Engineer: The target is a bacterial RusA family crossover junction endodeoxyribonuclease: MTRFEFIVDGPPISQQSRRRGKGKGLENWKKTVREEAEKYWSSEQKKASGWVMLQITYFYDSVEMDVDNIPKPIQDAINGLAYNDDSQVSDLLVRKRNLSGNFRIENMTPTLAEGFARGNEFLHIVVIDAPNQEVVT

The starting nanobody, numbered sequentially like the target, is: EVKLVESGGGLVQPGGSLRLSCAASGFTESPQYMGWYRQTPGKQRDLVADINDGGSPIYGDSVKGRFTISRDNTKNTVYLQMNSLKPEDTAVYYCAAIARIGRLKVYWGQGTQVTVSS

Predicted starting complex, target first:
């Protein structure tokens, strides 16, 4: 598949919100994620037919969240866009970085650069072909 | 005040060459990335080239092998040597710097026009 990449303003809403009866905010978050993803998805791109890797980076400012609470709403929200079923996600990388912290960007893209230029906390989400499934490193 | 000043744009024939320069000032630390993005009317800015403060370059697919980015960290200046220019390289070229002043963000120049036309 072609690399699919988008940004969405944060903060994210935790999957745990559903468990505490706060599902309305979670559903609105999923809707927001889907709408932003669709702005970057081209009708000429092909959905992935094989295994994919999902990468999620939360560039946070004031609202920190445990990384394990971030990915599930996003996977649900983009299900059926770049891939037909989120069971195709064999690899998941989730990380957080404080915007005021000390870190480096190795692979700048126009999409990621727009995220930084907005000046707010945001998520950067990437869907690519999965690594070689015959090797675990 | 952060300031990015581009120079070297202009009109050139297909197959010709141009050299772009961008001088950055007002940064307290050397930017992590300096580079070039380009934009045609009605389209988003596309990556042309970026180079990190260690001198490792990254190129957009459409310019690999034709363009060379380089950087002088002592002057906070980035250069783009553009060879074998094609009409599809016609765009406004923006200098960009990724730097931390309180927080990490992108600083943009005003842009310089490159036109490749016979």
């Amino acid at each position: 598949m072609t690399r699919f990449e988008f940004i969405v303003d944060g903060p994210p809403i935790s999957q745990q919100s559903r468990r505490r009866g706060k599902g309305k905010g979670l559903e609105n978050w999923k809707k927001t994620v889907r709408e932003e993803a669709e702005k970057y998805w081209s009708s000429e791109q092909k959905k992935a037919s094989g295994w994919v890797m999902l990468q999620i980076t939360y560039f946070y400012d004031s609202v920190e969240m445990d990384v394990d609470n971030i990915p599930k709403p996003i996977q649900d929200a983009i299900n059926g866009l770049a891939y037909n079923d989120d069971s195709q996600v064999s690899d998941l990388l989730v990380r957080k970085r404080n915007l005021s912290g000390n870190f480096r960007i190795e692979n700048m893209t126009p999409t990621l650069a727009e995220g930084f230029a907005r000046g707010n906390e945001f998520l950067h989400i990437v869907v690519i072909d999965a690594p070689n499934q015959e090797v675990v490193t | 005040e952060v300031k990015l000043v581009e120079s070297g744009g202009g009109l050139v024939q297909p197959g010709g060459s141009l050299r772009l320069s961008c001088a950055a000032s007002g940064f307290t630390e050397s930017p992590q990335y300096m580079g070039w993005y380009r934009q045609t009317p009605g389209k988003q800015r596309d990556l042309v080239a970026d180079i990190n403060d260690g001198g490792s370059p990254i190129y957009g697919d459409s310019v690999k092998g034709r363009f060379t980015i380089s950087r002088d960290n002592t002057k906070n200046t980035v250069y783009l040597q553009m060879n074998s220019l094609k009409p599809e390289d016609t765009a406004v070229y923006y200098c960009a710097a990724i730097a931390r002043i309180g927080r990490l963000k992108v600083y943009w120049g005003q842009g310089t026009q490159v036109t490749v036309s016979s």

Analyst: Every structure and binding outcome here is a prediction, not a measurement.

Engineer: Does S30R gain or lose affinity relative to the starting design?

Analyst: It gains predicted affinity and becomes the template, the design we build on. Neither serine nor arginine at this CDR1 position steadily touches the target. Binder Tyr33 adds a hydrogen bond to the target's Met108 backbone, so the benefit may be indirect.

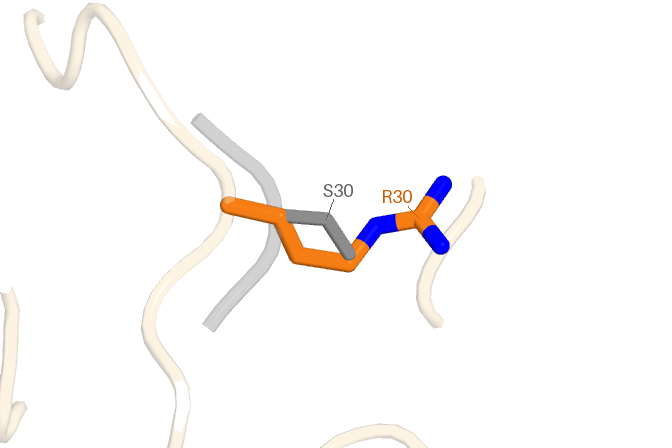
S30R, with the old side chain gray and the new one orange; target residues, blue in other close-ups, are too distant to appear. Only one of the repeated predictions is pictured each time, with dashes for its possible hydrogen bonds; the text follows the consensus of the predictions, so the two can differ.

Engineer: Does R100N make the nanobody bind better?

Analyst: No, predicted binding stays about the same, so the template keeps Arg100. This CDR3 arginine hydrogen-bonds to target Asn102 and the backbones of Ser100 and Gly101. Asparagine retains only the Gly101 bond, suggesting the others add little.

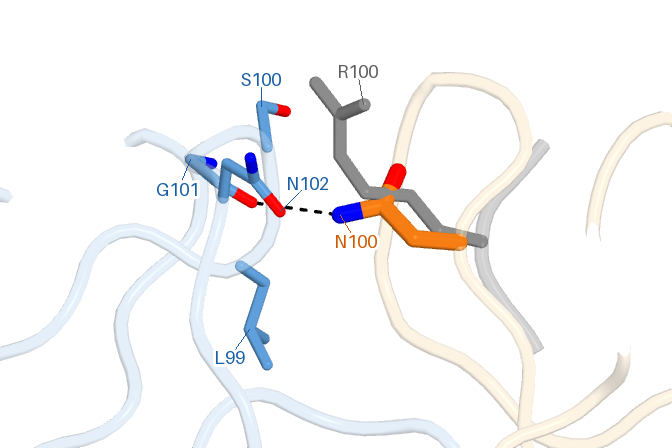
R100N beside target Leu99, Ser100, Gly101 and Asn102.

Engineer: Is D50G predicted to strengthen or weaken binding?

Analyst: To weaken it. Asp50 in CDR2 only grazes target Ala113, and glycine makes no lasting contact. That hardly explains the loss, though glycine might loosen the binder's backbone.

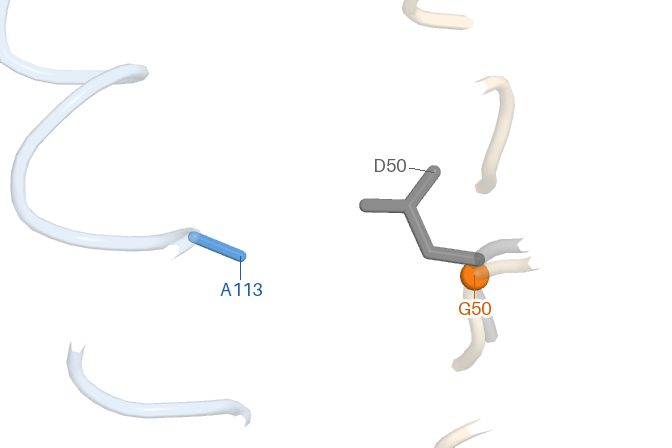
D50G beside target Ala113.

Engineer: What's the binding outcome of Y33F/R103K?

Analyst: A predicted reduction. In CDR1, phenylalanine still rests against target Ile105 and Met108, but lacks the hydroxyl and loses tyrosine's hydrogen bonds to their backbones. In CDR3, lysine preserves arginine's salt bridge to target Asp61 and contact with Leu99, and adds Ser100. The missing hydroxyl is a plausible cause, but this round doesn't isolate it.

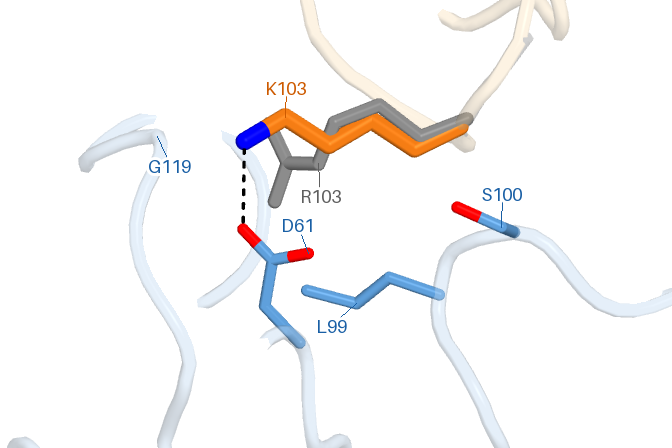
R103K with target Asp61, Leu99, Ser100 and Gly119.

Engineer: Does Q32D reduce affinity?

Analyst: Yes, modelled affinity falls sharply. Gln32 in CDR1 hydrogen-bonds to the backbones of target Phe103 and Ile105 and lies against Arg104. Aspartate merely brushes that arginine, and binder Tyr33 also loses its bond to target Met108. The site probably needs glutamine's reach and its ability to donate a hydrogen bond, both of which aspartate lacks.

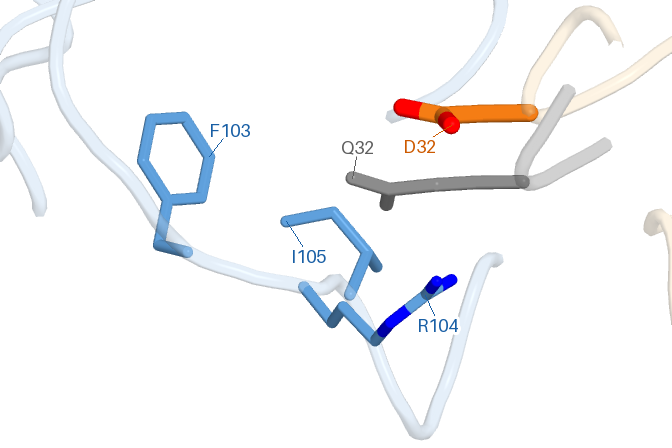
Q32D with target Phe103, Arg104 and Ile105.

Engineer: What is the expected outcome of Q32V/D53Q?

Analyst: Probably much weaker binding. Valine cannot make Gln32's side-chain hydrogen bonds, and neutral glutamine in CDR2 cannot replace Asp53's salt bridge to target Arg104. Either could matter, but the variant has no reliable placement on the target, so its contacts are unknown.

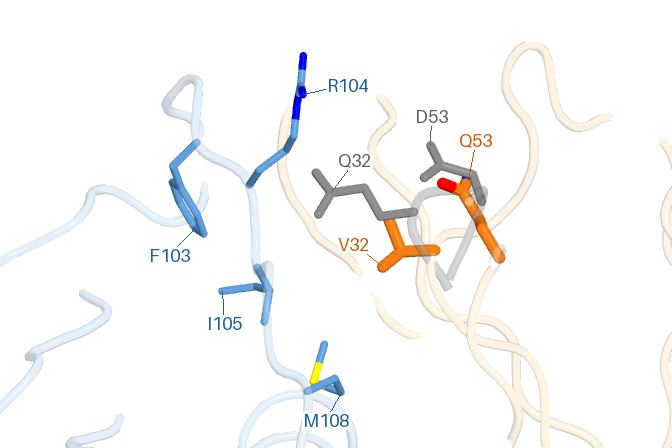
Q32V/D53Q with target Phe103, Arg104, Ile105 and Met108.

Engineer: Does G54D/G102R gain or lose affinity against the template?

Analyst: It loses a great deal of predicted affinity, and how it would dock is uncertain. Gly54 in CDR2 has no stable contact, while Gly102 in CDR3 skims target Leu99 and Ser100. Adding side chains might crowd the interface or disfavor loop shapes that glycine allows.

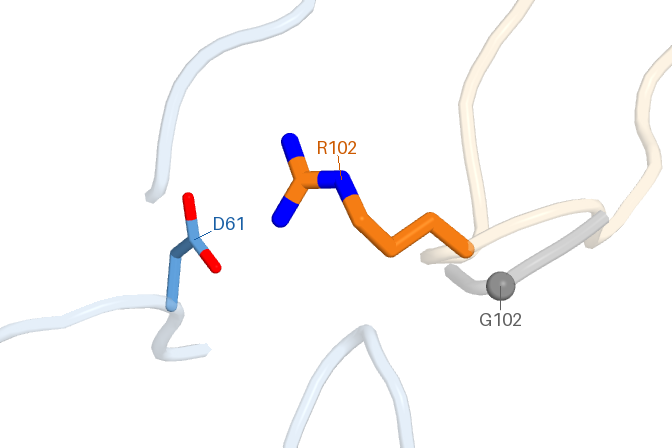
G102R with target Asp61.

Engineer: Does Y33E/R103Y improve binding?

Analyst: No, it is predicted to bind far worse, with no dependable bound arrangement. Glutamate removes the ring that sits against target Ile105 and Met108, while tyrosine removes the positive charge paired with target Asp61. Either change could be responsible.

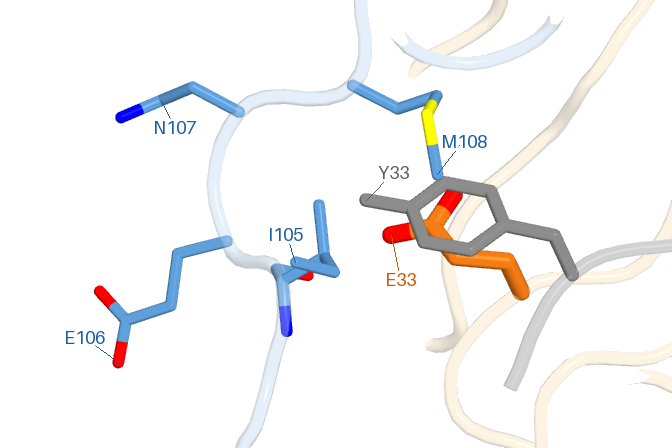
Y33E with target Ile105, Glu106, Asn107 and Met108.

Engineer: Is N52S/R100H predicted to strengthen or weaken binding?

Analyst: To strengthen it, and both substitutions join the template. In CDR2, serine gives up Asn52's faint contact with target Glu106. Histidine keeps arginine's bonds to the target's Ser100 and Gly101 backbones, trades the Asn102 bond for one to the Leu99 backbone, and packs against Ser100.

Binder Gly102 also gains a backbone hydrogen bond to target Ser100, and binder Arg103 packs against target Asp61, although binder Tyr33 loses its bond to target Met108. CDR3 may fit more snugly, but neither substitution can take sole credit.

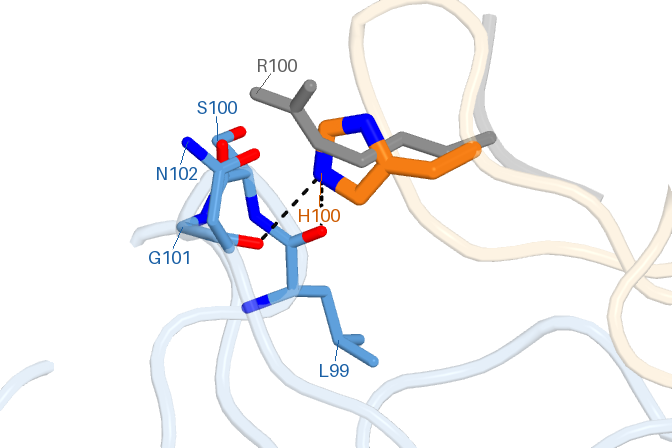
R100H with target Leu99, Ser100, Gly101 and Asn102.

Engineer: What happens to binding with Y33V/I98V?

Analyst: A large computed reduction. Val33 loses tyrosine's hold on target Ile105 and touches Met108, Pro110 and Ala113. In CDR3, Val98 meets target Met108 and Ala113, where isoleucine only grazes Met108.

The whole binder shifts: its Glu29 gains a salt bridge to target Arg104, but its Gln32 lets go of target Phe103 and Arg104, and its Leu47 leaves target Pro110. The new contacts apparently don't make up for the old ones.

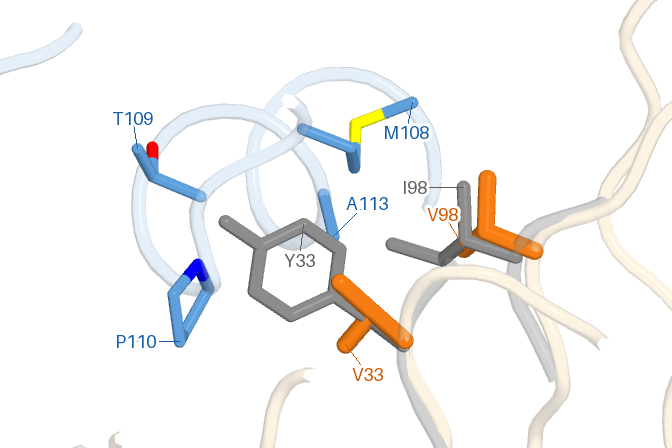
Y33V/I98V with target Met108, Thr109, Pro110 and Ala113, the old binder overlaid on the new pose.

Engineer: Does R103F reduce affinity?

Analyst: Yes, predicted affinity drops steeply, and no trustworthy pose emerges. Binder Arg103 forms the salt bridge with target Asp61, leans on Leu99 and hydrogen-bonds to the Gly119 backbone. Phenylalanine offers bulk without charge or side-chain donors, suggesting that those polar interactions matter.

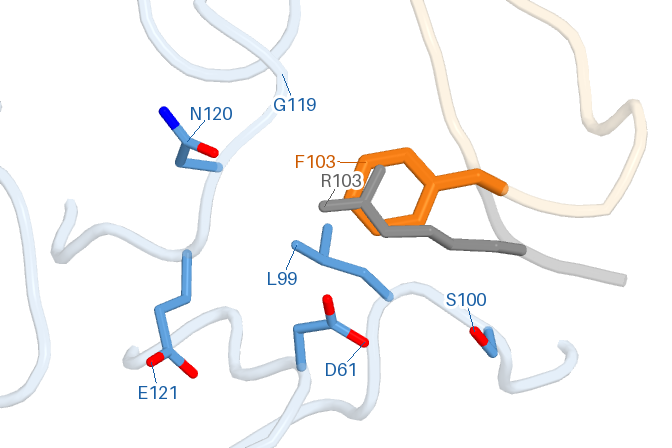
R103F with nearby target residues including Asp61, Leu99 and Gly119.

Engineer: What should we expect from V106K?

Analyst: Greatly diminished binding is the prediction. Val106 in CDR3 sits against target Phe116. Lysine instead contacts target Ala113 and Ala117, hydrogen-bonding to the Ala113 backbone. Binder Tyr33 and Ile98 gain contacts with target Met108, but binder Tyr37, Ile58 and Arg103 each lose some packing. A long, charged side chain probably suits this nonpolar helix face poorly.

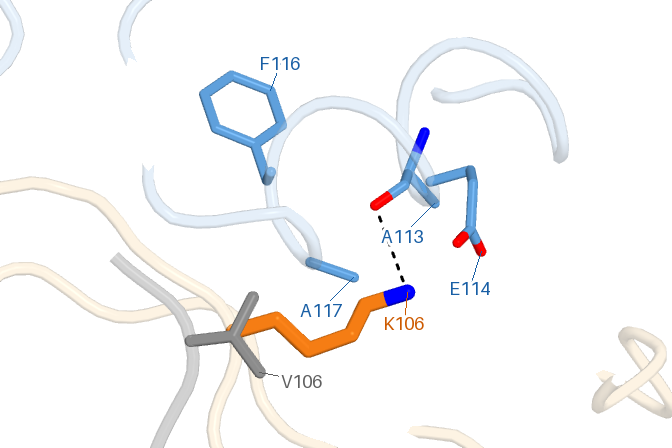
V106K with target Ala113, Glu114, Phe116 and Ala117.

Engineer: Does I58L lose or gain affinity?

Analyst: It loses heavily in the prediction. Both side chains at this CDR2 position lie against target Met108, Thr109 and Pro110, so the contacts don't explain it. Isoleucine's branching near the backbone may fit better.

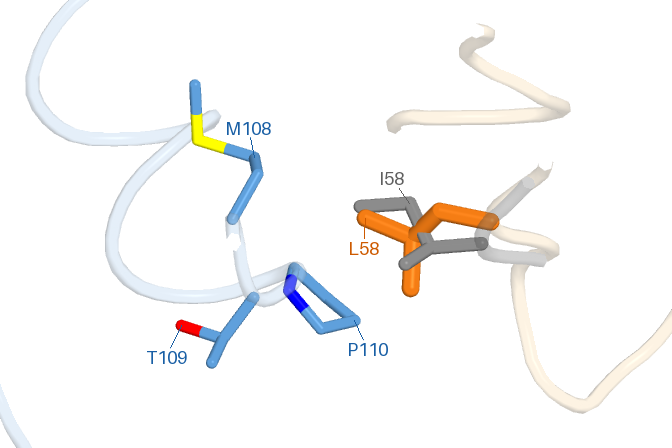
I58L with target Met108, Thr109 and Pro110.

Engineer: Does D53I/I58P bind the target better?

Analyst: No, modelled binding is far worse, and the binder cannot be placed with confidence. Isoleucine removes the charge facing target Arg104. Proline replaces the side chain covering target Met108 through Pro110 and may distort the binder's backbone. This round can't separate the two effects.

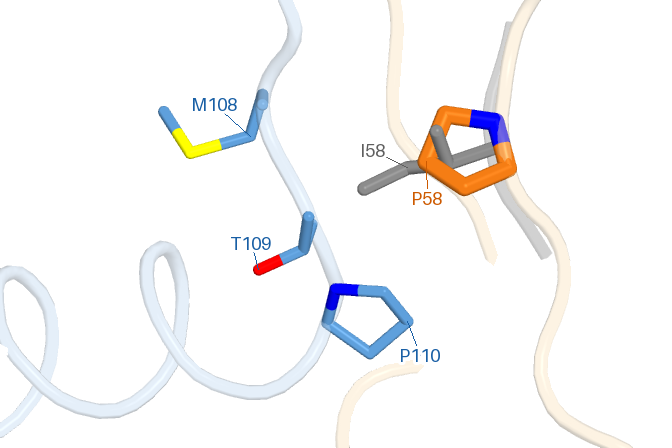
I58P with target Met108, Thr109 and Pro110, the variant overlaid on the template's pose.

Engineer: Should G54D/R103K strengthen or weaken binding?

Analyst: It is predicted to weaken it greatly. Binder position 54 has no steady contact either way. Lys103 keeps the salt bridge to target Asp61 and touches Leu99 and Ser100, but loses the Gly119 bond and the packing against Asp61. Those losses or strain from replacing glycine could contribute; neither substitution appears alone.

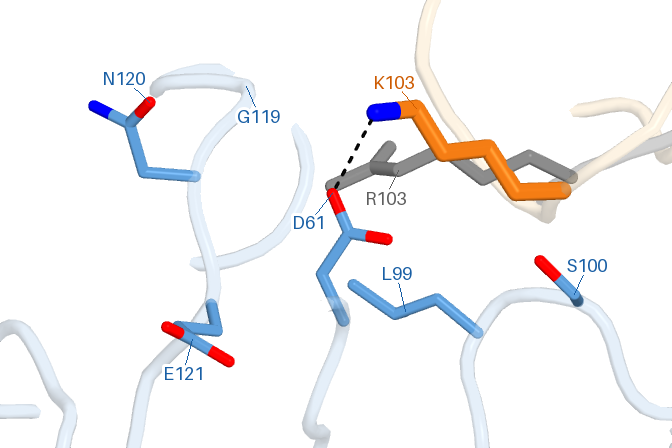
R103K with nearby target residues including Asp61, Leu99, Ser100 and Gly119.

Engineer: What's the binding outcome of I98L?

Analyst: A predicted improvement, so it enters the template. Binder Ile98 scarcely reaches target Met108, whereas leucine settles against target Phe116. Branching farther from the backbone probably brings its methyl groups to the aromatic ring, outweighing the packing lost between binder Arg103 and target Asp61.

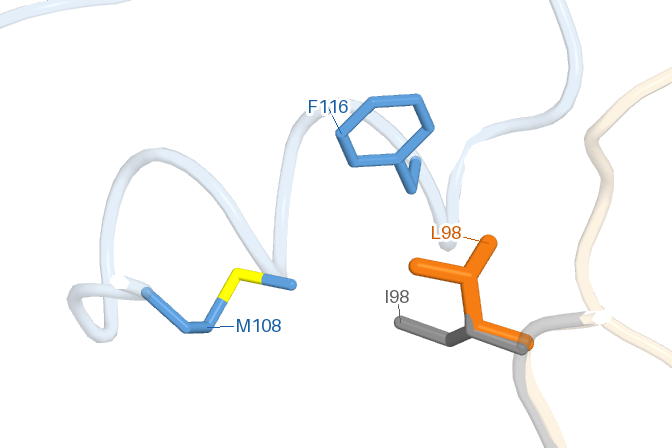
I98L with target Met108 and Phe116.

Engineer: Which design comes out best overall?

Analyst: The one carrying S30R/N52S/I98L/R100H, predicted to bind far better than the start, with a confidently modelled interface: EVKLVESGGGLVQPGGSLRLSCAASGFTERPQYMGWYRQTPGKQRDLVADISDGGSPIYGDSVKGRFTISRDNTKNTVYLQMNSLKPEDTAVYYCAALAHIGRLKVYWGQGTQVTVSS

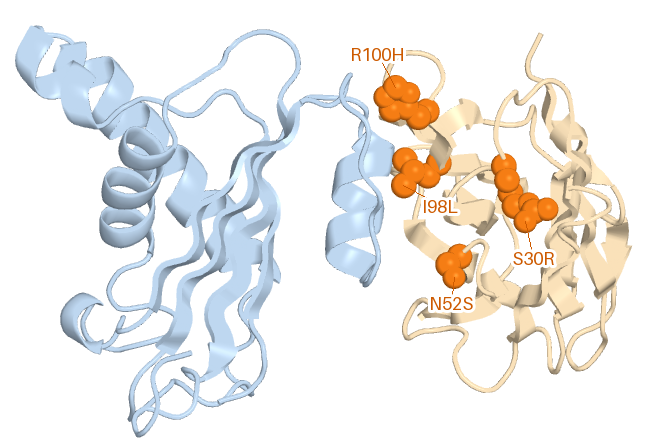
The final complex, with the target pale blue, the binder pale orange and side chains that differ from the start as orange spheres.

Engineer: What does this target want from a binder?

Analyst: Along the target loop from Leu99 to Ile105, the predictions favor hydrogen bonds to exposed backbone. The binder supplies them through the side chains of Gln32, Tyr33 and His100 and the backbone of Leu104, with some latitude at position 100. They also favor complementary charges: binder Asp53 against target Arg104, and binder Arg103 against target Asp61.

From target Met108 into the helix, they favor closely fitting nonpolar side chains. Binder Ile58 and Leu47 cover target Pro110, binder Leu98, Leu104 and Val106 meet target Phe116, and the framework's Tyr37 and Trp108 rest on target Ala117. Shape counts, since isoleucine is preferred at binder position 58 and leucine at 98. Arg30 is favored too, without steady contact.

In the binder, the predictions argue against aspartate at 32, glycine at 50, phenylalanine at 103 and lysine at 106. Replacing Tyr33, Asp53, Gly54 or Gly102 also looks risky, although that evidence comes only from paired substitutions.